User: The target is a DUF3805 domain-containing protein from Gemmatimonadota.

Target sequence: MKTVGYDEGDGSFDLKLPDDWDLNLDEEGGVVVAKLDGCGLLHIMPFSRDPGEDDDPADELYAFLEDQEVELQEDEVEDVELSGAGAGALCEYLAEDGEGPIHWLVFVATAPGQLLFASYSCSTDQEGGEVEAKEAREILTSLRFGDRLG

Starting minibinder: SEELERLRERIRELAEEIDRHLGGRRLADEIMRRFAAAVATLRPHVRAYLIFYVRRAGKGAPKELVDELIRLIKEAVEVAREERRRRR

Structure prediction before any mutation:
């Protein structure tokens, strides 16, 4: 596992990646995290938020799931404890997306002034996707928001 | 395609209406850029991020406008997907 960081105007955080995963900045903002010769894609997008905003990350995740018309039971959304400030929420599901069934992980994390939206997606027809999804979950749950003391 | 272009114009009009409610935040330009990527690539994460972005950035606008914009985006991506399938 290696620690990689992101520190841009829209957010600051660290992740722990297996050695065969790499993090690259995305031209559209945020980062793309992918396994070398892998089958899926982990995309992470930070947002600034107002310092007084204290919405539960699970609430943001449920709003996203409603927009996706995905029904999950309350116990199918996991609370994620972060090392440091903030909290996260994670879910995992299968959904059709035009080109066949897709394995999804969706993650929202929040800390004072910051929100992070992340998704991992892989076609279920790809070999290695189950292992890769487990690795993606570990990467996401390793999240640590940056703390820039002023 | 003619149906996709019609939906694109409706999406732009709604995004601009939302901008007017939010005091000119320039939300529409970003939405249209991300929408173009979503229909060109048909990648699941591009669509997912676009939907999350619209919901979050549209906070403060009438909920009905944001709901309708998300619905149109989902419809337009499906139209683009079906058109690609029919060419095969």
């Amino acid at each position: 596992m290696k620690t990689v960081g992101y520190d841009e105007g829209d957010g600051s955080f660290d992740l722990k990646l297996p050695d065969d995963w790499d993090l690259n900045l995305d031209e559209e903002g945020g980062v793309v995290v992918a396994k070398l010769d892998g089958c899926g894609l982990l995309h992470i997008m930070p947002f600034s938020r107002d310092p007084g905003e204290d919405d539960d990350p699970a609430d943001e995740l449920y709003a996203f799931l409603e927009d996706q018309e995905v029904e999950l039971q309350e116990d199918e959304v996991e609370d994620v404890e972060l090392s440091g400030a903030g909290a996260g929420a994670l879910c995992e599901y299968l959904a059709e997306d035009g080109e066949g069934p897709i394995h999804w992980l969706v993650f929202v994390a929040t800390a004072p002034g910051q929100l992070l939206f992340a998704s991992y997606s892989c076609s279920t027809d790809q070999e290695g996707g189950e292992v890769e999804a487990k690795e993606a979950r570990e990467i996401l749950t390793s999240l640590r928001f940056g703390d820039r003391l002023g | 395609s003619e149906e996709l272009e019609r939906l694109r114009e409706r999406i732009r009009e709604l995004a601009e209406e939302i901008d007017r409610h939010l005091g000119g935040r320039r939300l529409a330009d970003e939405i249209m850029r991300r929408f173009a990527a979503a229909v060109a690539t048909l990648r699941p994460h591009v669509r997912a991020y676009l939907i999350f972005y619209v919901r979050r950035a549209g906070k403060g606008a009438p909920k009905e406008l944001v709901d309708e914009l998300i619905r149109l985006i989902k419809e337009a991506v499906e139209v683009a997907r079906e058109e690609r399938r029919r060419r095969r």

Reply: Every structure and outcome here reflects a computational prediction of the interface, not a laboratory measurement.

User: The first candidate changes the binder's P to S at position 44 and I to V at position 70. P44 rests against target I102 and W104, and I70 against target D67. What happens?

Reply: Predicted binding is reduced, so the starting design remains the reference on which changes are made. S44 keeps W104 but loses I102, V70 only grazes D67, and binder A48 loses contact with W104. Both changes remove nonpolar surface, which may loosen the fit, though their effects cannot be separated.

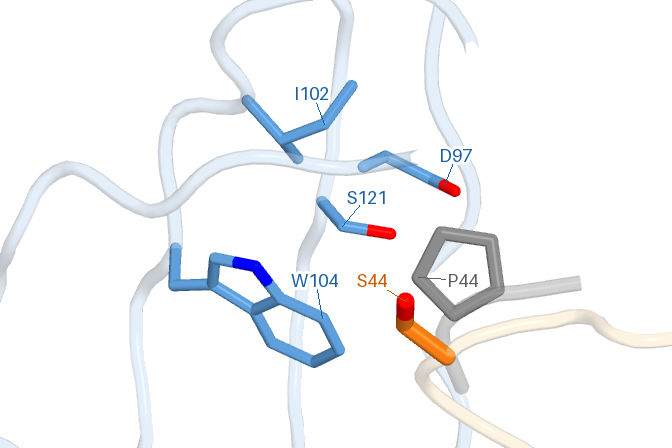
P to S at position 44 near target I102 and W104, with the old side chain gray, the new one orange and target residues blue. Here and below, any dashes link polar atoms that lie close in one sampled model; only those that persist from model to model count as bonds in the text.

User: What about R to F at position 47 with R to K at position 55? R47 hydrogen-bonds to target Q68, and R55 forms a salt bridge with target D67.

Reply: This pair is predicted to destabilize the complex greatly. K55 retains the bridge, but F47 only brushes Q68, and binder K74 loses its bridge to target E69. A phenyl ring cannot replace arginine's hydrogen bond, which may explain part of the loss.

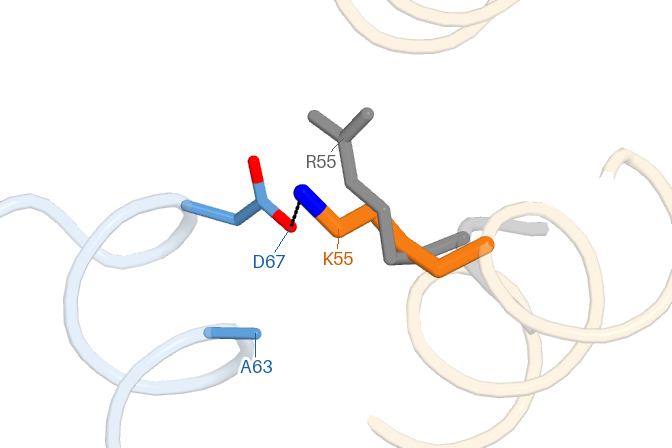
R to K at position 55, beside target A63 and D67.

User: Binder R33 forms a salt bridge with target E28. How does R to E at position 33 fare?

Reply: Predicted binding is essentially unchanged, and the reference stays. E33 now sits near the like-charged E28, while binder Y53 gains contact with target F47. Tolerance of a charge reversal suggests that the original bridge contributes little.

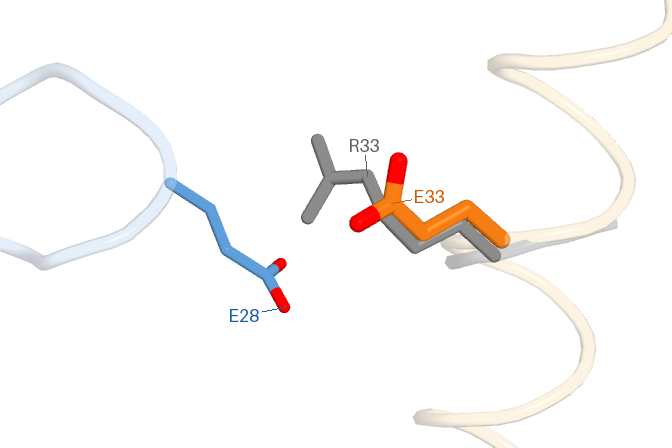
R to E at position 33, beside target E28.

User: And R to Y at position 84 with R to H at position 85? R84 has no lasting target contact, while R85 hydrogen-bonds to the backbone of target G98.

Reply: These leave predicted binding about the same and are not kept. Y84 makes no lasting contact either, and H85 hydrogen-bonds to target E99, plausibly an even trade along the same loop.

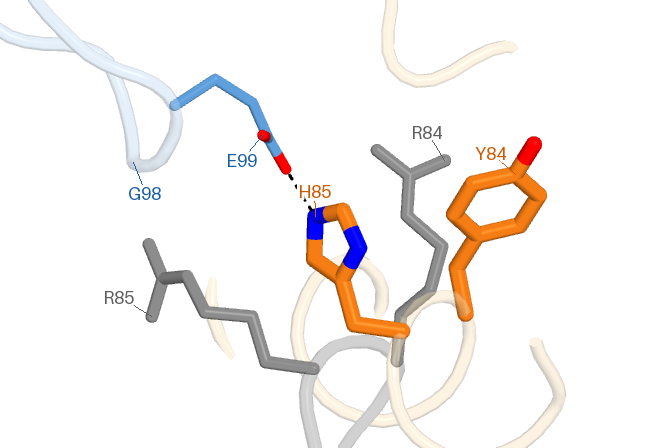
R to Y at position 84 and R to H at position 85, with target G98 and E99.

User: Suppose we pair R to H at position 33 with F to I at position 52. R33 bridges to target E28, and F52, on the binder's third helix, nestles among target F47, F64, L115 and F117.

Reply: Predicted binding is sharply reduced. H33 lets go of E28, and I52 keeps the phenylalanines but loses L115. Since position 33 tolerates a charge reversal, the likelier cause is that isoleucine fills this hydrophobic pocket poorly, although this candidate does not isolate it.

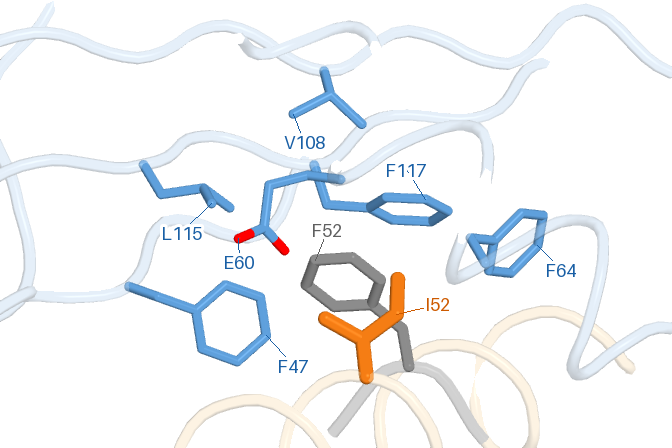
F to I at position 52, among target F47, F64, L115 and F117.

User: What does F to M at position 52 do alone, in that same pocket?

Reply: It is predicted to destabilize the complex severely. M52 reaches target F47 and F117 but loses F64 and L115, and binder R33 loses its salt bridge. Hydrophobicity alone seems insufficient: a flexible chain probably cannot match a broad, rigid ring among these aromatic neighbors.

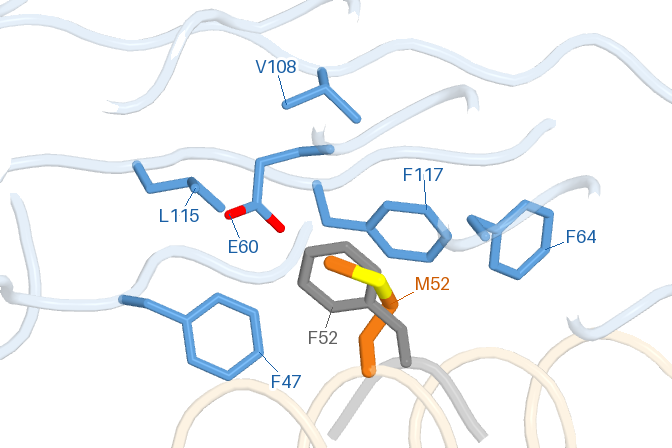
F to M at position 52, among target F47, F64, L115 and F117.

User: Binder R34 hydrogen-bonds to the backbone of target E28. What follows from R to H at position 34?

Reply: Predicted binding is improved, and this candidate becomes the reference. H34 only skims E28, while binder Y53 gains contact with target F47. That contact also appears with binder E33, to no net benefit, so the contacts do not readily explain the gain.

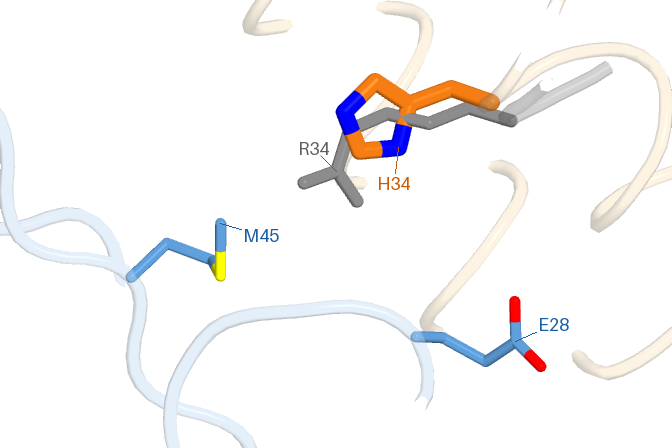
R to H at position 34, near target E28 and M45.

User: How about I to V at position 73, where the isoleucine makes no consistent target contact?

Reply: Predicted binding is effectively unchanged, so I73 stays. V73 also makes none, and binder P44 loses a contact with target D97. Trimming a side chain outside the interface appears to matter little here.

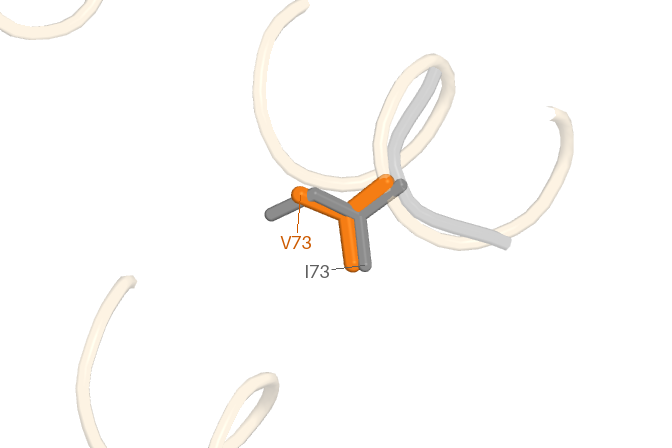
I to V at position 73, with no target residue close enough to draw.

User: Consider R to V at position 56 with K to R at position 59. R56 touches target F47 and L115 and bridges to E53 and E60, while K59 bridges to target D55 and E60.

Reply: Together they reduce predicted binding. V56 retains only L115. R59 keeps lysine's bridges but lies near the positive target R49. Valine's short reach, the lost charge pairing and the new repulsion could each contribute.

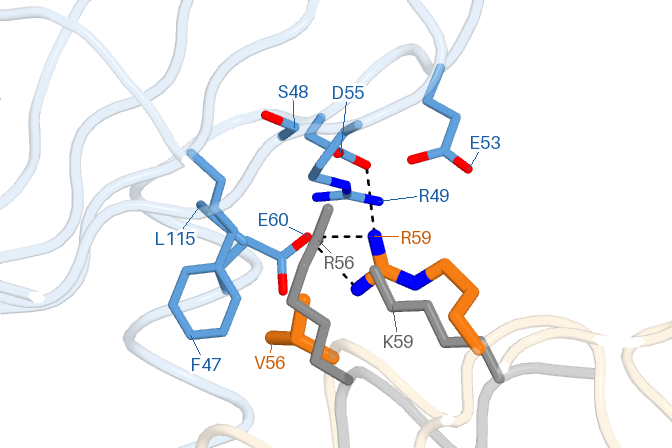
R to V at position 56 and K to R at position 59, near target F47, R49, E53, D55, E60 and L115.

User: What of F to Y at position 52 with R to D at position 56? F52 occupies the hydrophobic pocket, and R56 links target F47 and L115 with the acidic E53 and E60.

Reply: Predicted binding is greatly reduced. Y52 preserves the pocket contacts and hydrogen-bonds to E60. D56 bridges to target R49, but gives up arginine's contacts and sits near the negative E60. Charge repulsion or the cost of burying a hydroxyl may be responsible, so tyrosine's own effect remains unknown.

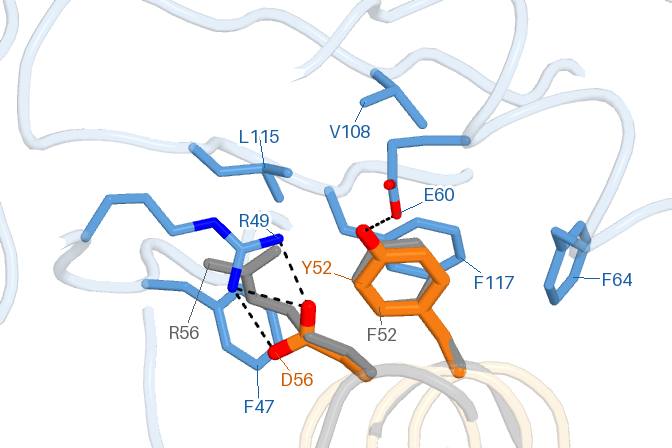
F to Y at position 52 and R to D at position 56, near target F47, R49, E60 and F64.

User: Take A to G at position 48 with I to L at position 70. A48 sits against target F64 and W104, and I70 lightly touches target D67 in this reference.

Reply: The combination is predicted to destabilize the complex strongly. L70 settles against D67, but G48 makes only glancing contact with target F64, Q68 and F117. Glycine removes a snug methyl group and tends to weaken helices, a plausible cause that is not examined alone.

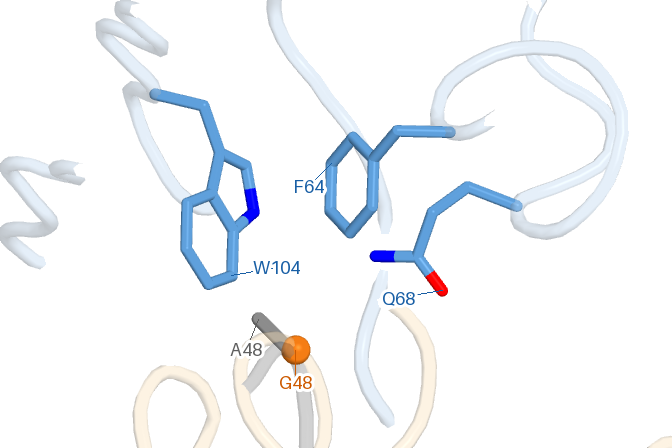
A to G at position 48, near target F64, Q68 and W104.

User: What about A to R at position 37 with R to Y at position 56? A37 grazes target E28, while R56 contacts target F47 and L115 and bridges to E53 and E60.

Reply: These are predicted to stabilize the complex, and both join H34 in the reference. R37 bridges to target D26 and lies along E28. Y56 rests against target F47, D55, E60 and L115 and hydrogen-bonds to E53. Binder F52 also gains target V108, and binder Y49 gains target F117. Arginine seems to suit the acidic patch and tyrosine the pocket's partly polar rim, but neither can be credited alone.

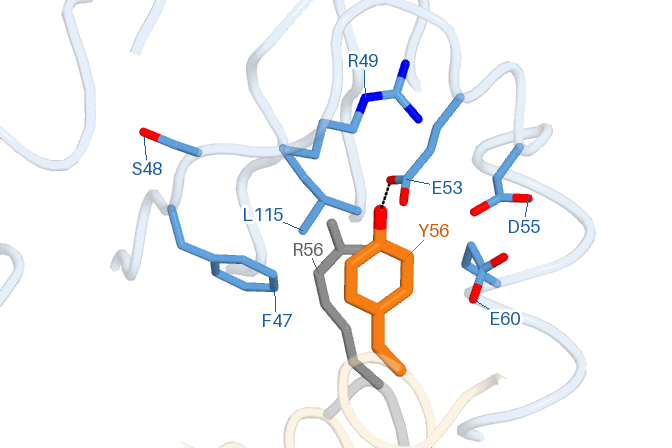
R to Y at position 56, near target F47, E53, D55, E60 and L115.

User: How do I to L at position 18 and Y to H at position 53 fare? Neither old residue steadily contacts the target in this reference.

Reply: Predicted binding holds about level, and neither is kept. L18 stays out of contact, while H53 meets target F47. Binder F52 loses target V108 and binder Y56 loses its hydrogen bond, perhaps offsetting that gain.

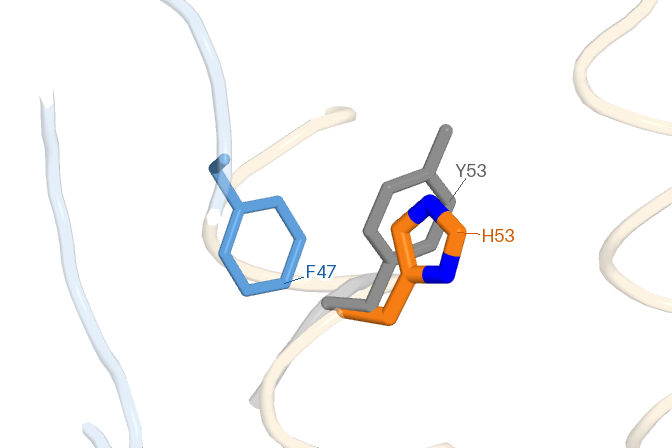
Y to H at position 53, beside target F47.

User: And Y to H at position 53 alone, replacing that same unengaged tyrosine?

Reply: Again predicted binding is essentially unchanged, and the reference stands. H53 touches target F47, with the same losses at binder F52 and Y56. This suggests that the change at position 18 is also close to neutral.

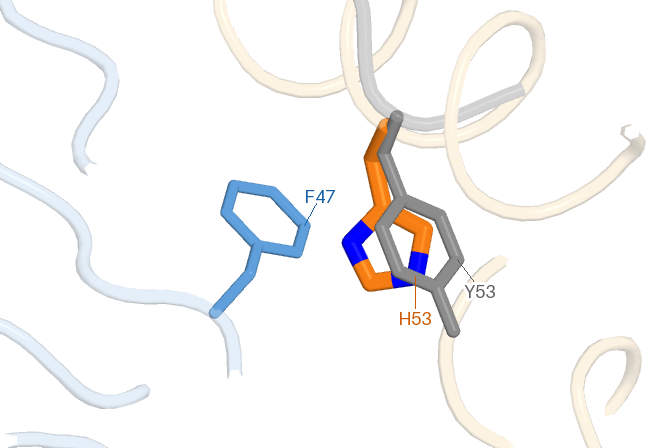
Y to H at position 53, with target F47.

User: What happens with R to D at position 33 and F to L at position 52? R33 engages the side chain and backbone of target E28, and F52 contacts target F47, F64, V108, L115 and F117.

Reply: Predicted binding is reduced by a wide margin. D33 disengages, and L52 no longer reaches V108 or L115. Binder H45 and A48 also lose target L41 and W104, respectively. As with isoleucine and methionine, the missing ring is the likely problem, though D33 may contribute.

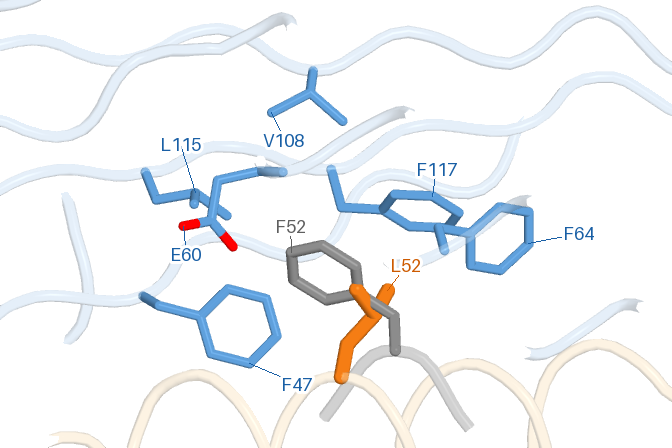
F to L at position 52, among target F47, F64, V108, L115 and F117.

User: Binder R81 lies against target D97 and G98, forming a salt bridge with D97. What does R to L at position 81 do?

Reply: There is no appreciable shift in predicted binding, so R81 stays. L81 only brushes those residues, while binder R47 trades its hydrogen bond to target Q68 for a bridge to D97, possibly compensating.

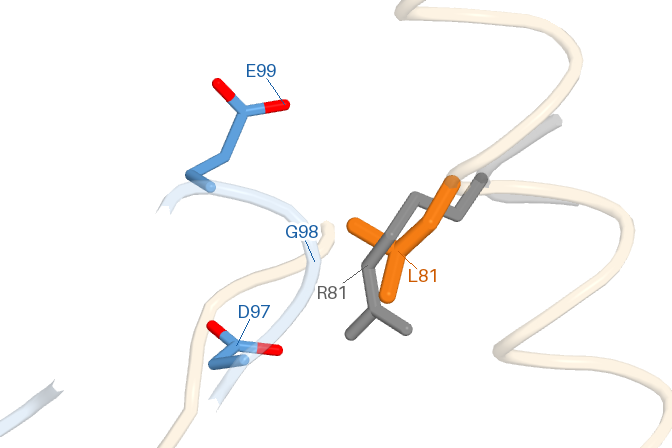
R to L at position 81, near target D97, G98 and E99.

User: Which design comes out best overall, and what does this target want?

Reply: The best carries R to H at position 34, A to R at position 37 and R to Y at position 56. Its predicted binding is improved over the start, and its interface is modelled with confidence.

Final sequence: SEELERLRERIRELAEEIDRHLGGRRLADEIMRHFARAVATLRPHVRAYLIFYVRYAGKGAPKELVDELIRLIKEAVEVAREERRRRR

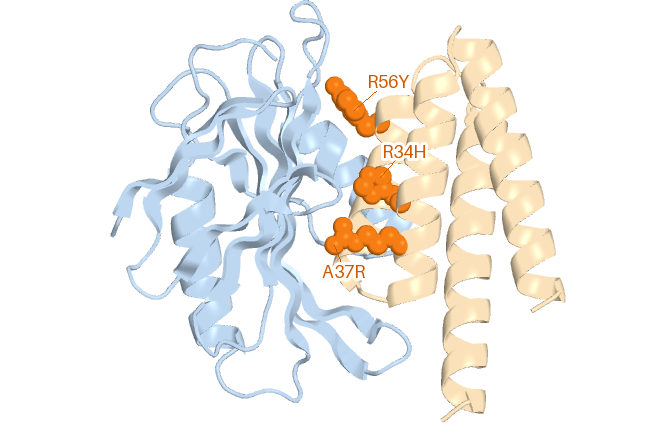
The final complex, with the target pale blue, the binder pale orange and the changed side chains as orange spheres.

The predictions favor an interface centered on the binder's third helix, with phenylalanine at position 52 filling the pocket of target F47, F64, V108, L115 and F117. Paired changes also support alanine at 48 and proline at 44 against target W104, and a large side chain able to hydrogen-bond, such as tyrosine, at 56.

Around this core, the favored design sets binder R37, R55, K59 and K74 against acidic target residues, with R47 hydrogen-bonding to target Q68. Histidine is preferred to arginine at 34 for unclear reasons, while positions 33, 53, 73 and 81 tolerate the single changes tried. The predictions argue against aliphatic replacements at 52 and, less certainly because they come in pairs, against glycine at 48, phenylalanine at 47, and valine or aspartate at 56.